The target is a TonB family protein from Sphingomonas.

Target sequence: MIAAFVTLLAAMQAQPASIATPPEIDSRPGRPLGVFPYPAEALRRRQEGTTVLSLHVSAKGRVTSCAVSQSSGADSLDQASCTFARTLRYRPARDASGNAVPAPTSFPMHWRLPPG

Starting antibody Fv, numbered sequentially along each chain: VH: EVQLQESGPSLVKPSQTLSLTCSVTGDSVTDDVWSWIRKFPGNKLEYMGYINRLGVTNYHPSLKSRISITRDTSKNQYYLQLNSVTTEDTATYYCASEDDFVWGAGTTVTVSS VL: DIVLTQSPATLSVTPGDSVSLSCRASQSVKDFLHWYQQKSHESPRLLIKYATILGSGIPSRFSGSGSGTDFTLSINSVETEDFGMYFCQQDKSVPFTFGGGTKLEIK

In silico complex, binder last:
């Protein structure tokens, strides 16, 4: 299985003024980030790149919307990136009072073919 | 909202295999990390293992030789199989969602002749 | 295996008292420490997740503190419905483990 890299940089995105704590990816064991099937078309065409996603994360930590903010240069990689991102779980954003709130976040998905 | 319910026998004889089913509603069995946990007489809890959204399992080392966790996506269920049981396996067995921190109601299994 | 040690084993109190329950880990679990309540004949109920975050629908008299190895569950003004068993659980590292529990009982 050819895997894509998952980055944790999404937690560094700028927050709306009402957000005190940004969403964070749930990194507990059993959640192997960066293991997701390479799209067959992209594999056949030897396509690589980074898709940057704009996500909305609910107060329950689920991804409720996904849009491509920066294309990898390959439609199949961009589509697979949103498919993968919808499986992510987040610790939700919190406001100044500590209440869980919906928030946007950014998620870069790095697609790399294996060596050889 | 996710809900979990255990089902299976309440009495199993020593040396037999304990088989339990967890029925999941409100979420897909492919969309969480699903656990089996047991509570012994005397209130000791033991985490037995999980199956994740990719179908990959992790088992408590003391159980690894005799435990199996599997799933059936068409029925939205996942299963515990514990081989070669002894009276020390008498416990209340729970299934649980790791993402939502929700537990099933539990099912008490007695291992006795 | 990460051992979670809960103390005291039993805590006898009068309703209205404020109490603290301890959970200590044999090595750092960061904030991957969760607190559950279990009353007789019920399944465990999440109280606090990630050391400090109040679970959905949990009364504000419950709070959690700590990180790393020392964790505290606090109940401000215990109510009669709060009596029962309390467990801490870590999911930082496999195998995931539970503390031995604290029984909160009426004095």
């Amino acid at each position: 299985m050819i895997a894509a890299f998952v980055t944790l940089l999404a937690a560094m995105q700028a927050q709306p003024a009402s957000i005190a704590t940004p969403p964070e990816i749930d990194s507990r064991p059993g959640r192997p980030l960066g293991v997701f099937p390479y799209p067959a078309e992209a594999l056949r065409r030897r396509q690589e790149g980074t898709t940057v996603l704009s996500l909305h994360v609910s107060a329950k930590g689920r991804v409720t919307s996904c849009a491509v903010s920066q294309s990898s240069g390959a439609d199949s990689l961009d589509q697979a990136s949103c498919t993968f991102a919808r499986t992510l779980r987040y610790r939700p954003a919190r406001d100044a009072s500590g209440n869980a709130v919906p928030a946007p976040t950014s998620f870069p998905m790095h697609w790399r073919l294996p060596p050889g | 909202e996710v809900q979990l319910q255990e089902s299976g026998p309440s009495l199993v004889k020593p040396s037999q295999t304990l088989s339990l089913t967890c029925s999941v509603t409100g979420d897909s069995v492919t969309d969480d990390v699903w656990s089996w946990i047991r509570k012994f007489p005397g209130n000791k809890l033991e985490y037995m293992g999980y199956i994740n959204r990719l179908g990959v399992t992790n088992y408590h080392p003391s159980l690894k030789s005799r435990i199996s966790i599997t799933r059936d996506t068409s029925k939205n269920q996942y299963y515990l199989q514990l081989n070669s049981v002894t009276t020390e396996d008498t416990a209340t067995y729970y299934c649980a969602s790791e993402d939502d921190f929700v537990w099933g109601a539990g099912t008490t299994v007695t291992v006795s002749s | 295996d990460i051992v979670l040690t809960q103390s005291p084993a039993t805590l006898s109190v009068t309703p209205g008292d404020s109490v603290s329950l301890s959970c200590r880990a044999s090595q750092s679990v960061k904030d991957f420490l969760h607190w559950y309540q279990q009353k007789s004949h019920e399944s465990p109920r999440l109280l606090i997740k990630y050391a400090t975050i109040l679970g959905s629908g949990i009364p504000s008299r419950f709070s959690g503190s700590g990180s790393g190895t020392d964790f505290t569950l606090s109940i401000n003004s215990v109510e009669t419905e709060d009596f029962g068993m309390y467990f801490c659980q870590q999911d930082k590292s496999v195998p995931f483990t539970f503390g031995g529990g604290t029984k909160l009982e009426i004095k």

Every structure and binding effect here comes from computation, not measurement.

## Step 1: Light 52 and 94

We begin with light T52S/V94D. Light Thr52 has no steady contact with the target, and light Val94 only grazes the target's Pro29. The pair is predicted to be tolerated. Both contact patterns stay the same, which suggests little is at stake, and we keep the starting design.

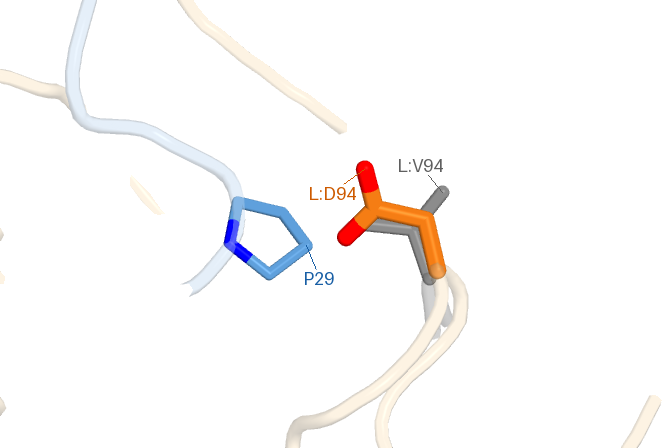
Light V94D beside Pro29, with the old side chain gray, the new one orange and target residues blue. These views use one predicted model apiece and draw its polar contacts as dashes; only those that persist from model to model count as bonds in the text.

## Step 2: Light 31 and 91

Next comes light D31N/D91E. These aspartates form salt bridges with the target's Arg91 and Arg28, respectively. The variant is predicted to bind worse and is dropped. Light Glu91 keeps its bridge, but neutral light Asn31 cannot, so that lost charge pair is a plausible cause, though the longer glutamate may also matter.

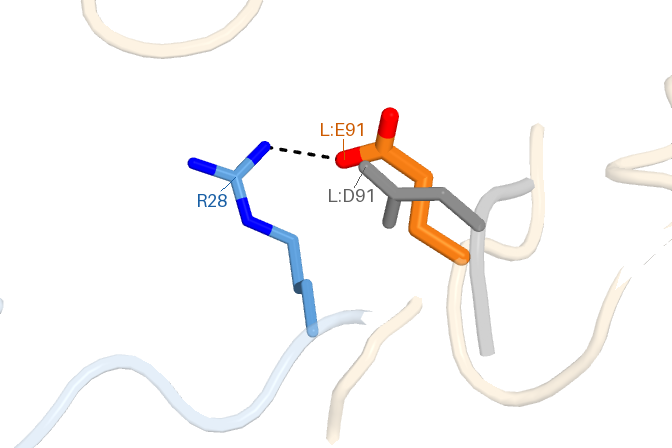
Light D91E and the target's Arg28.

## Step 3: Heavy 50, light 91

In heavy Y50R/light D91Y, the original tyrosine lies against the target's Gly30 and hydrogen-bonds to its backbone, while the aspartate pairs with the target's Arg28. The change is predicted to be severely damaging, and no reliable binding pose emerges. Adding a positive charge and removing a negative one probably suits this arginine-rich surface poorly.

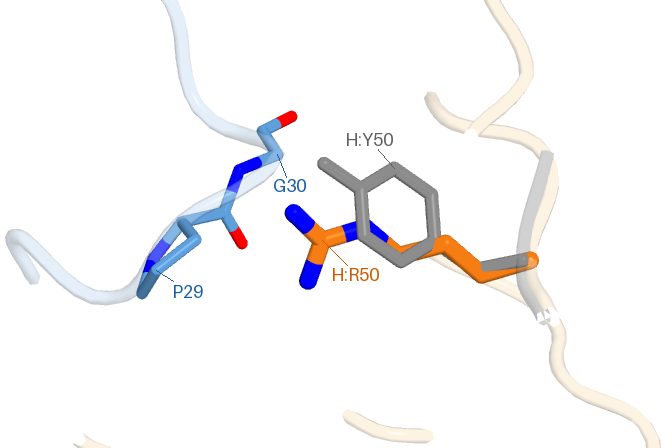
Heavy Y50R, overlaid on the earlier pose, near the target's Pro29 and Gly30.

## Step 4: Heavy 50 and 101

Heavy Y50K/F101D replaces the same tyrosine, along with a phenylalanine resting on the target's Arg28. Predicted binding is far worse, and the antibody cannot be placed with confidence. Two aromatic surfaces disappear together, and either could be responsible.

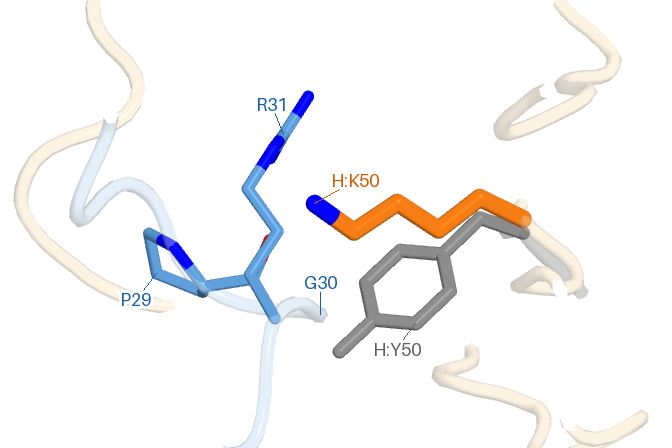
Heavy Y50K, overlaid on the earlier pose, near the target's Pro29, Gly30 and Arg31.

## Step 5: Position 50 in both chains

Now take heavy Y50F/light Y50R. Heavy Tyr50 holds the target's Gly30; light Tyr50 hydrogen-bonds to the target's Asp26 and Arg28 and leans on its Arg28 and Arg91. This is predicted to be highly damaging, again without a trustworthy pose. Phenylalanine lacks the hydroxyl for hydrogen bonding, and the new arginine would likely be repelled by the target's own. We still hold the starting design.

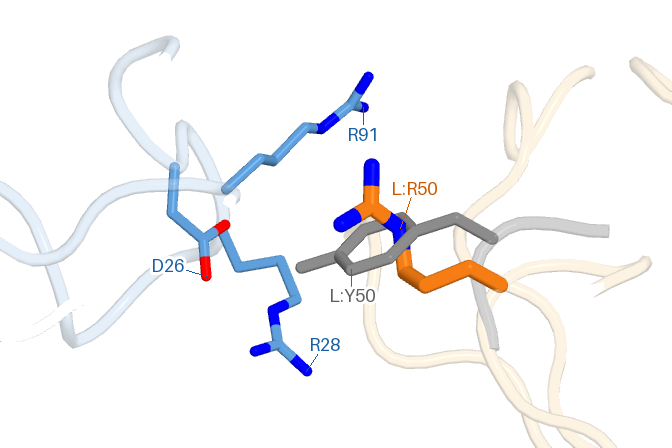
Light Y50R with the target's Asp26, Arg28 and Arg91.

## Step 6: Heavy 53 and 98

With heavy R53Y/E98S, we change an arginine that brushes the target's Thr87 and a glutamate making a backbone hydrogen bond to the target's Arg28. The pair is predicted to be advantageous and becomes the best design so far. Heavy Tyr53 settles against the target's Arg31 and Pro32 and hydrogen-bonds to its Thr87 backbone, while heavy Ser98 preserves the backbone bond. Added packing and one less positive side chain may help, but neither mutation is tested alone.

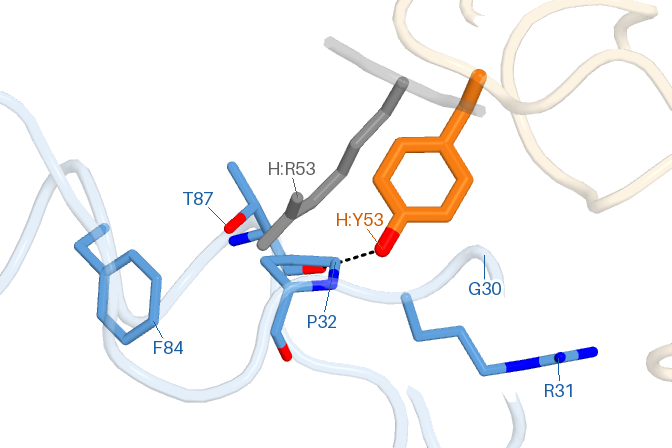
Heavy R53Y among the target's Gly30, Arg31, Pro32, Phe84 and Thr87.

## Step 7: Position 53 in both chains

Heavy Y53S/light I53T shrinks that tyrosine and an isoleucine lying against the target's Arg94. Predicted binding is about the same, so neither is adopted. Both sets of contacts largely vanish, although heavy Leu54 now meets the target's Pro32. Perhaps losing the arginine in step 6 mattered more than gaining the ring.

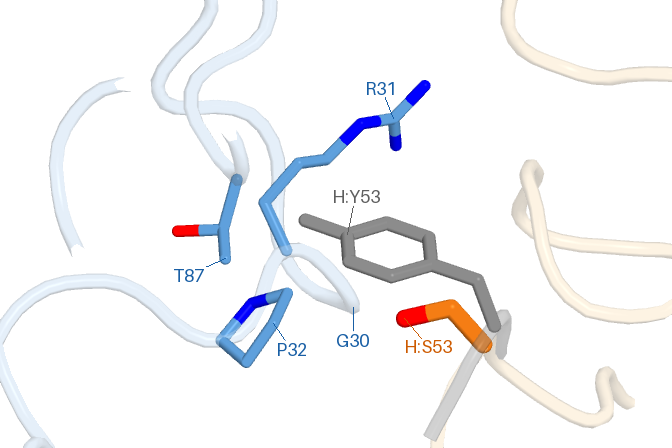
Heavy Y53S near the target's Gly30, Arg31, Pro32 and Thr87.

## Step 8: Heavy 50, light 32

Heavy Y50D/light F32R exchanges the tyrosine at the target's Gly30 and a phenylalanine against the target's Arg28. The variant is predicted to bind far worse. Heavy Asp50 finds no steady contact. Light Arg32 bridges to the target's Asp26 but sits close to its Arg28 and Arg91, so repulsion and lost packing probably outweigh the new bridge.

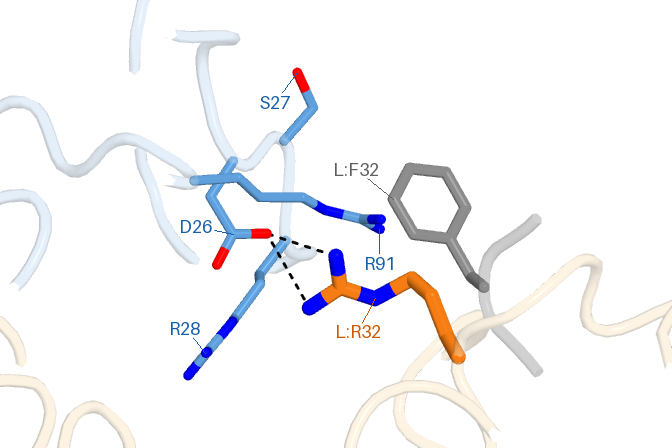
Light F32R with the target's Asp26, Ser27, Arg28 and Arg91.

## Step 9: Heavy 31, light 94

In heavy D31I/light V94I, the aspartate has a backbone hydrogen bond to the target's Arg62, and the valine now rests on the target's Pro29. The predicted effect is neutral, and the step 6 design stays. The isoleucines preserve both contacts, plausibly because a backbone bond can survive a side-chain swap and isoleucine resembles valine.

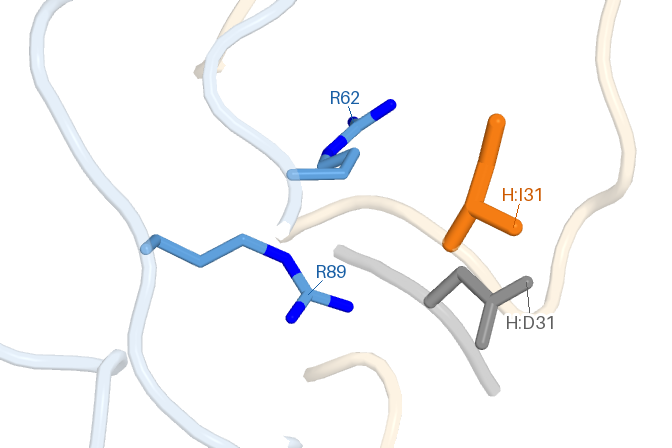
Heavy D31I near the target's Arg62 and Arg89.

## Step 10: Heavy 27, light 94

Heavy D27N/light V94A alters a salt-bridge partner of the target's Arg62 and trims the valine on the target's Pro29. Both together are predicted to be tolerated, but are not kept. The bridge and the packing go, while heavy Asp31 and Tyr53 pick up the target's Arg89, which may compensate.

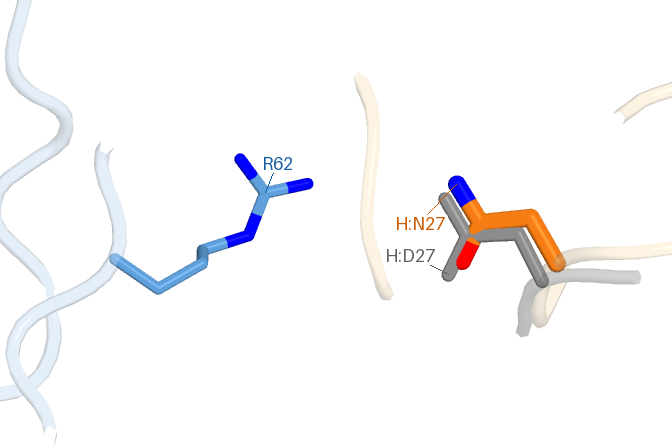
Heavy D27N and the target's Arg62.

## Step 11: Heavy 31 and 32

Consider heavy D31E/D32L. The first aspartate makes the backbone bond to the target's Arg62; the second is only just in contact with the target's Arg31. This variant is predicted to bind better, and we carry it forward. Heavy Glu31 forms salt bridges with the target's Arg62 and Arg89, although heavy Asp99 loses its bridge to the latter. Heavy Leu32 makes little contact. Glutamate's extra reach is a likely explanation, though the pairing leaves that unproven.

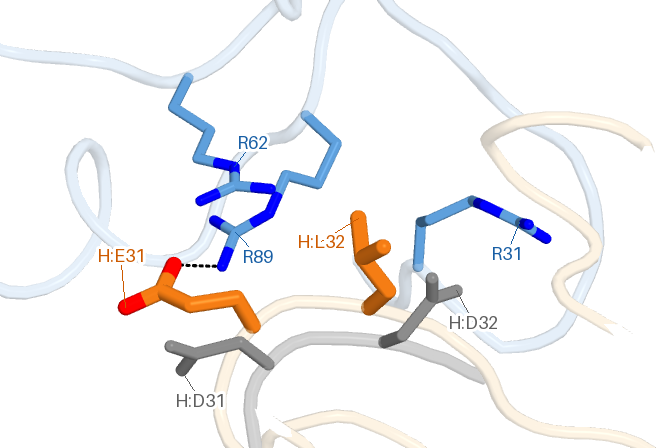
Heavy D31E/D32L with the target's Arg31, Arg62 and Arg89.

## Step 12: Heavy 101, light 92

Heavy F101Y/light K92I changes residues that now only skim the target's Arg28 and Pro29, respectively. Predicted binding hardly moves, and the best design so far stands. Heavy Tyr101 gains a hydrogen bond to the target's Arg28, but heavy Ser98 and light Tyr50 each lose a contact there, so the effects may cancel.

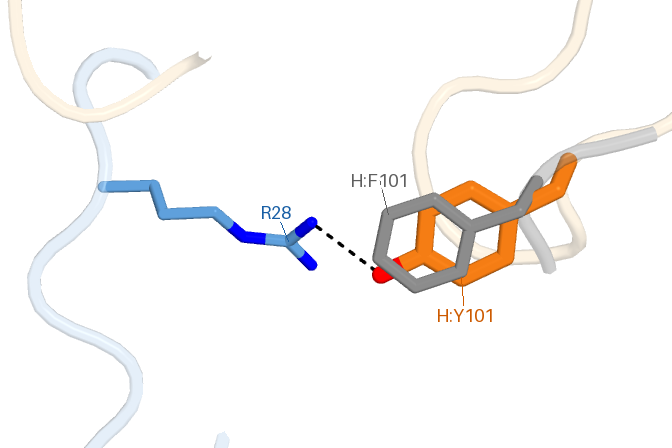
Heavy F101Y and the target's Arg28.

## Step 13: Heavy 27, light 31

In heavy D27Y/light D31E, the heavy aspartate bridges to the target's Lys60 and Arg62, and the light one to the target's Arg91. The pair is predicted to be damaging and is set aside. Light Glu31 keeps its bridge, whereas heavy Tyr27 merely rests on the lysine. Heavy Glu31 and Asp99 also lose bridges. Since asparagine was tolerated at heavy 27, this wider disruption seems a likelier cause than the missing charge alone.

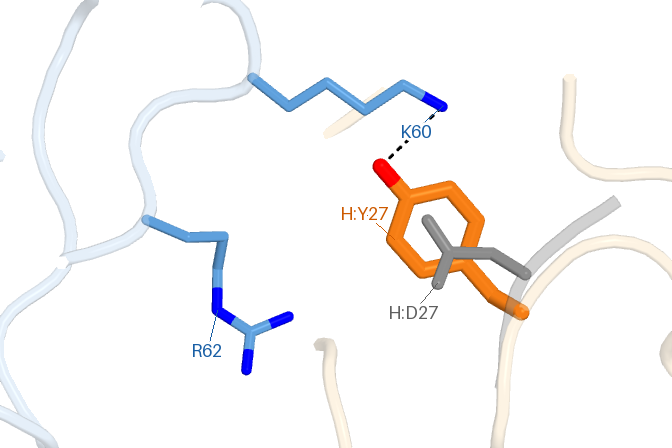
Heavy D27Y with the target's Lys60 and Arg62.

## Step 14: Heavy 98 and 99

Heavy S98I/D99N replaces the serine with the backbone bond to the target's Arg28, and an aspartate that pairs with the target's Arg28 and Arg31 despite lying near its Asp26. The result is predicted to be severely damaging, with no dependable pose. Neutralizing a central acid could explain it, as could crowding by the branched isoleucine.

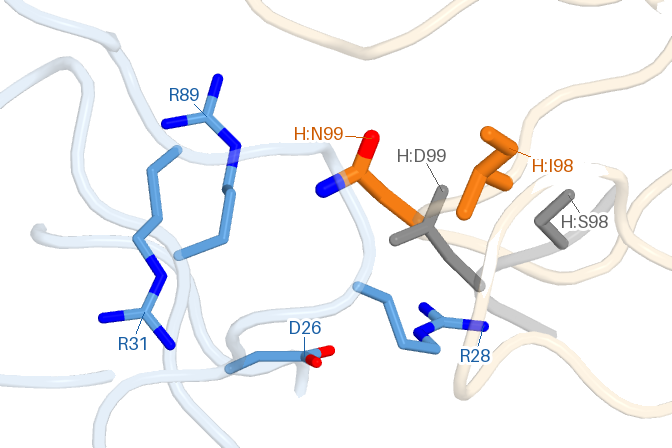
Heavy S98I/D99N with the target's Asp26, Arg28, Arg31 and Arg89.

## Step 15: Heavy 98 and 101

Heavy S98D/F101Y revisits that serine and the phenylalanine grazing the target's Arg28. The change is predicted to be tolerated, without displacing the step 11 design. Heavy Asp98 loses the backbone bond and forms no salt bridge, while heavy Tyr101 again hydrogen-bonds to the arginine. One bond apparently substitutes for another.

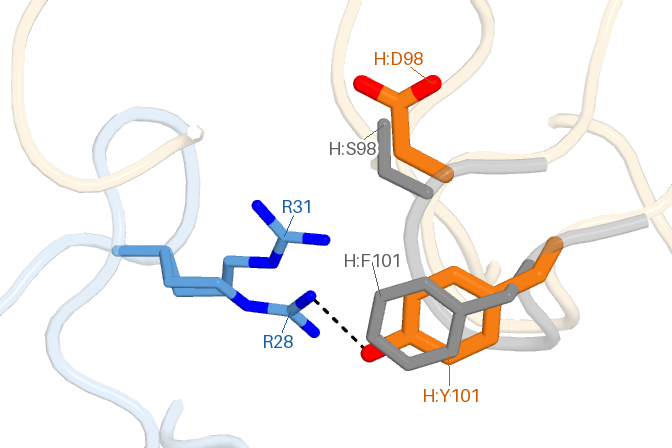
Heavy S98D/F101Y with the target's Arg28 and Arg31.

## Step 16: Heavy 32, light 94

Heavy L32D/light V94L restores aspartate where leucine scarcely reaches the target's Arg62, and enlarges the valine on the target's Pro29. Predicted binding is better, and both are kept. Light Leu94 still covers the proline, and heavy Asp32 lies loosely near the target's Arg31 and Arg62. Heavy Ser98 gains hydrogen bonds to the target's Arg28 and Arg31, while heavy Glu31 trades its bridge to the target's Arg62 for a backbone bond. Restored negative charge or a closer leucine fit may help, but the contacts do not settle it.

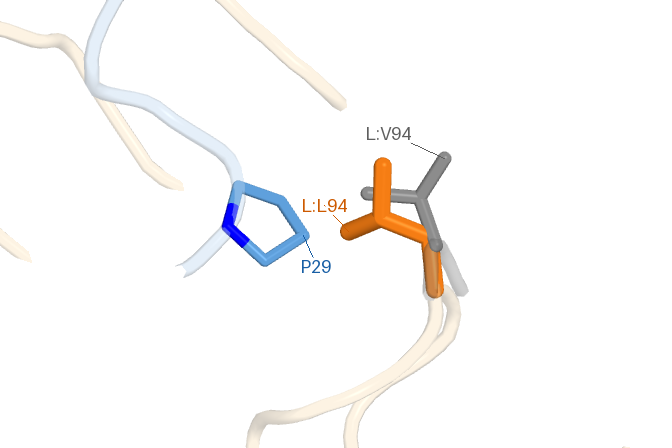
Light V94L and the target's Pro29.

## What the predictions favor

The step 16 design is the overall best. It carries heavy D31E/R53Y/E98S and light V94L, has a confidently modelled interface, and is predicted to bind far better than the start.

Final sequence: VH: EVQLQESGPSLVKPSQTLSLTCSVTGDSVTEDVWSWIRKFPGNKLEYMGYINYLGVTNYHPSLKSRISITRDTSKNQYYLQLNSVTTEDTATYYCASSDDFVWGAGTTVTVSS VL: DIVLTQSPATLSVTPGDSVSLSCRASQSVKDFLHWYQQKSHESPRLLIKYATILGSGIPSRFSGSGSGTDFTLSINSVETEDFGMYFCQQDKSLPFTFGGGTKLEIK

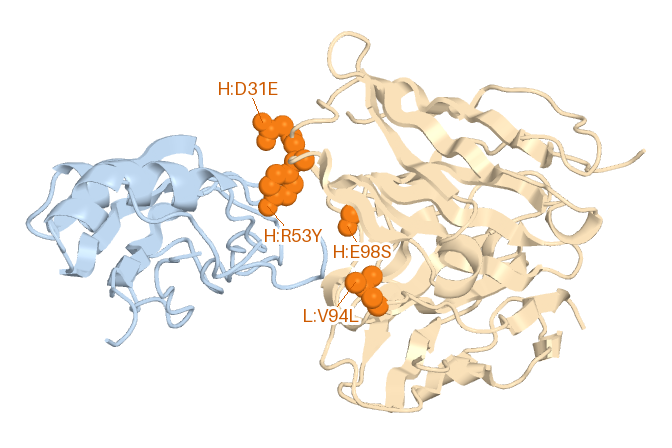
The final complex, with the target pale blue, the binder pale orange and side chains that differ from the start as orange spheres.

The predictions favor acids and aromatic rings facing this positively charged surface. At the center, the target's Arg28 takes salt bridges from heavy Asp99 and light Asp91, and packing from light Phe32 and Tyr50. Heavy Tyr50 meets the target's Gly30, where the absence of a side chain exposes backbone for hydrogen bonding. Every variant replacing this tyrosine is predicted to bind far worse, although each carries a second mutation.

Around that center, the modelled preference is for light Asp31 at the target's Arg91 and heavy Glu31 reaching its Arg89. Heavy 53 suits an uncharged residue, and heavy 98 a small polar one. Light 94 is permissive, with leucine in the best design, and heavy 27 can give up its charge to asparagine.

The predictions argue against placing arginine or lysine near the target's arginines, neutralizing the central acids, or removing the aromatic rings at heavy 50, light 32 and light 50.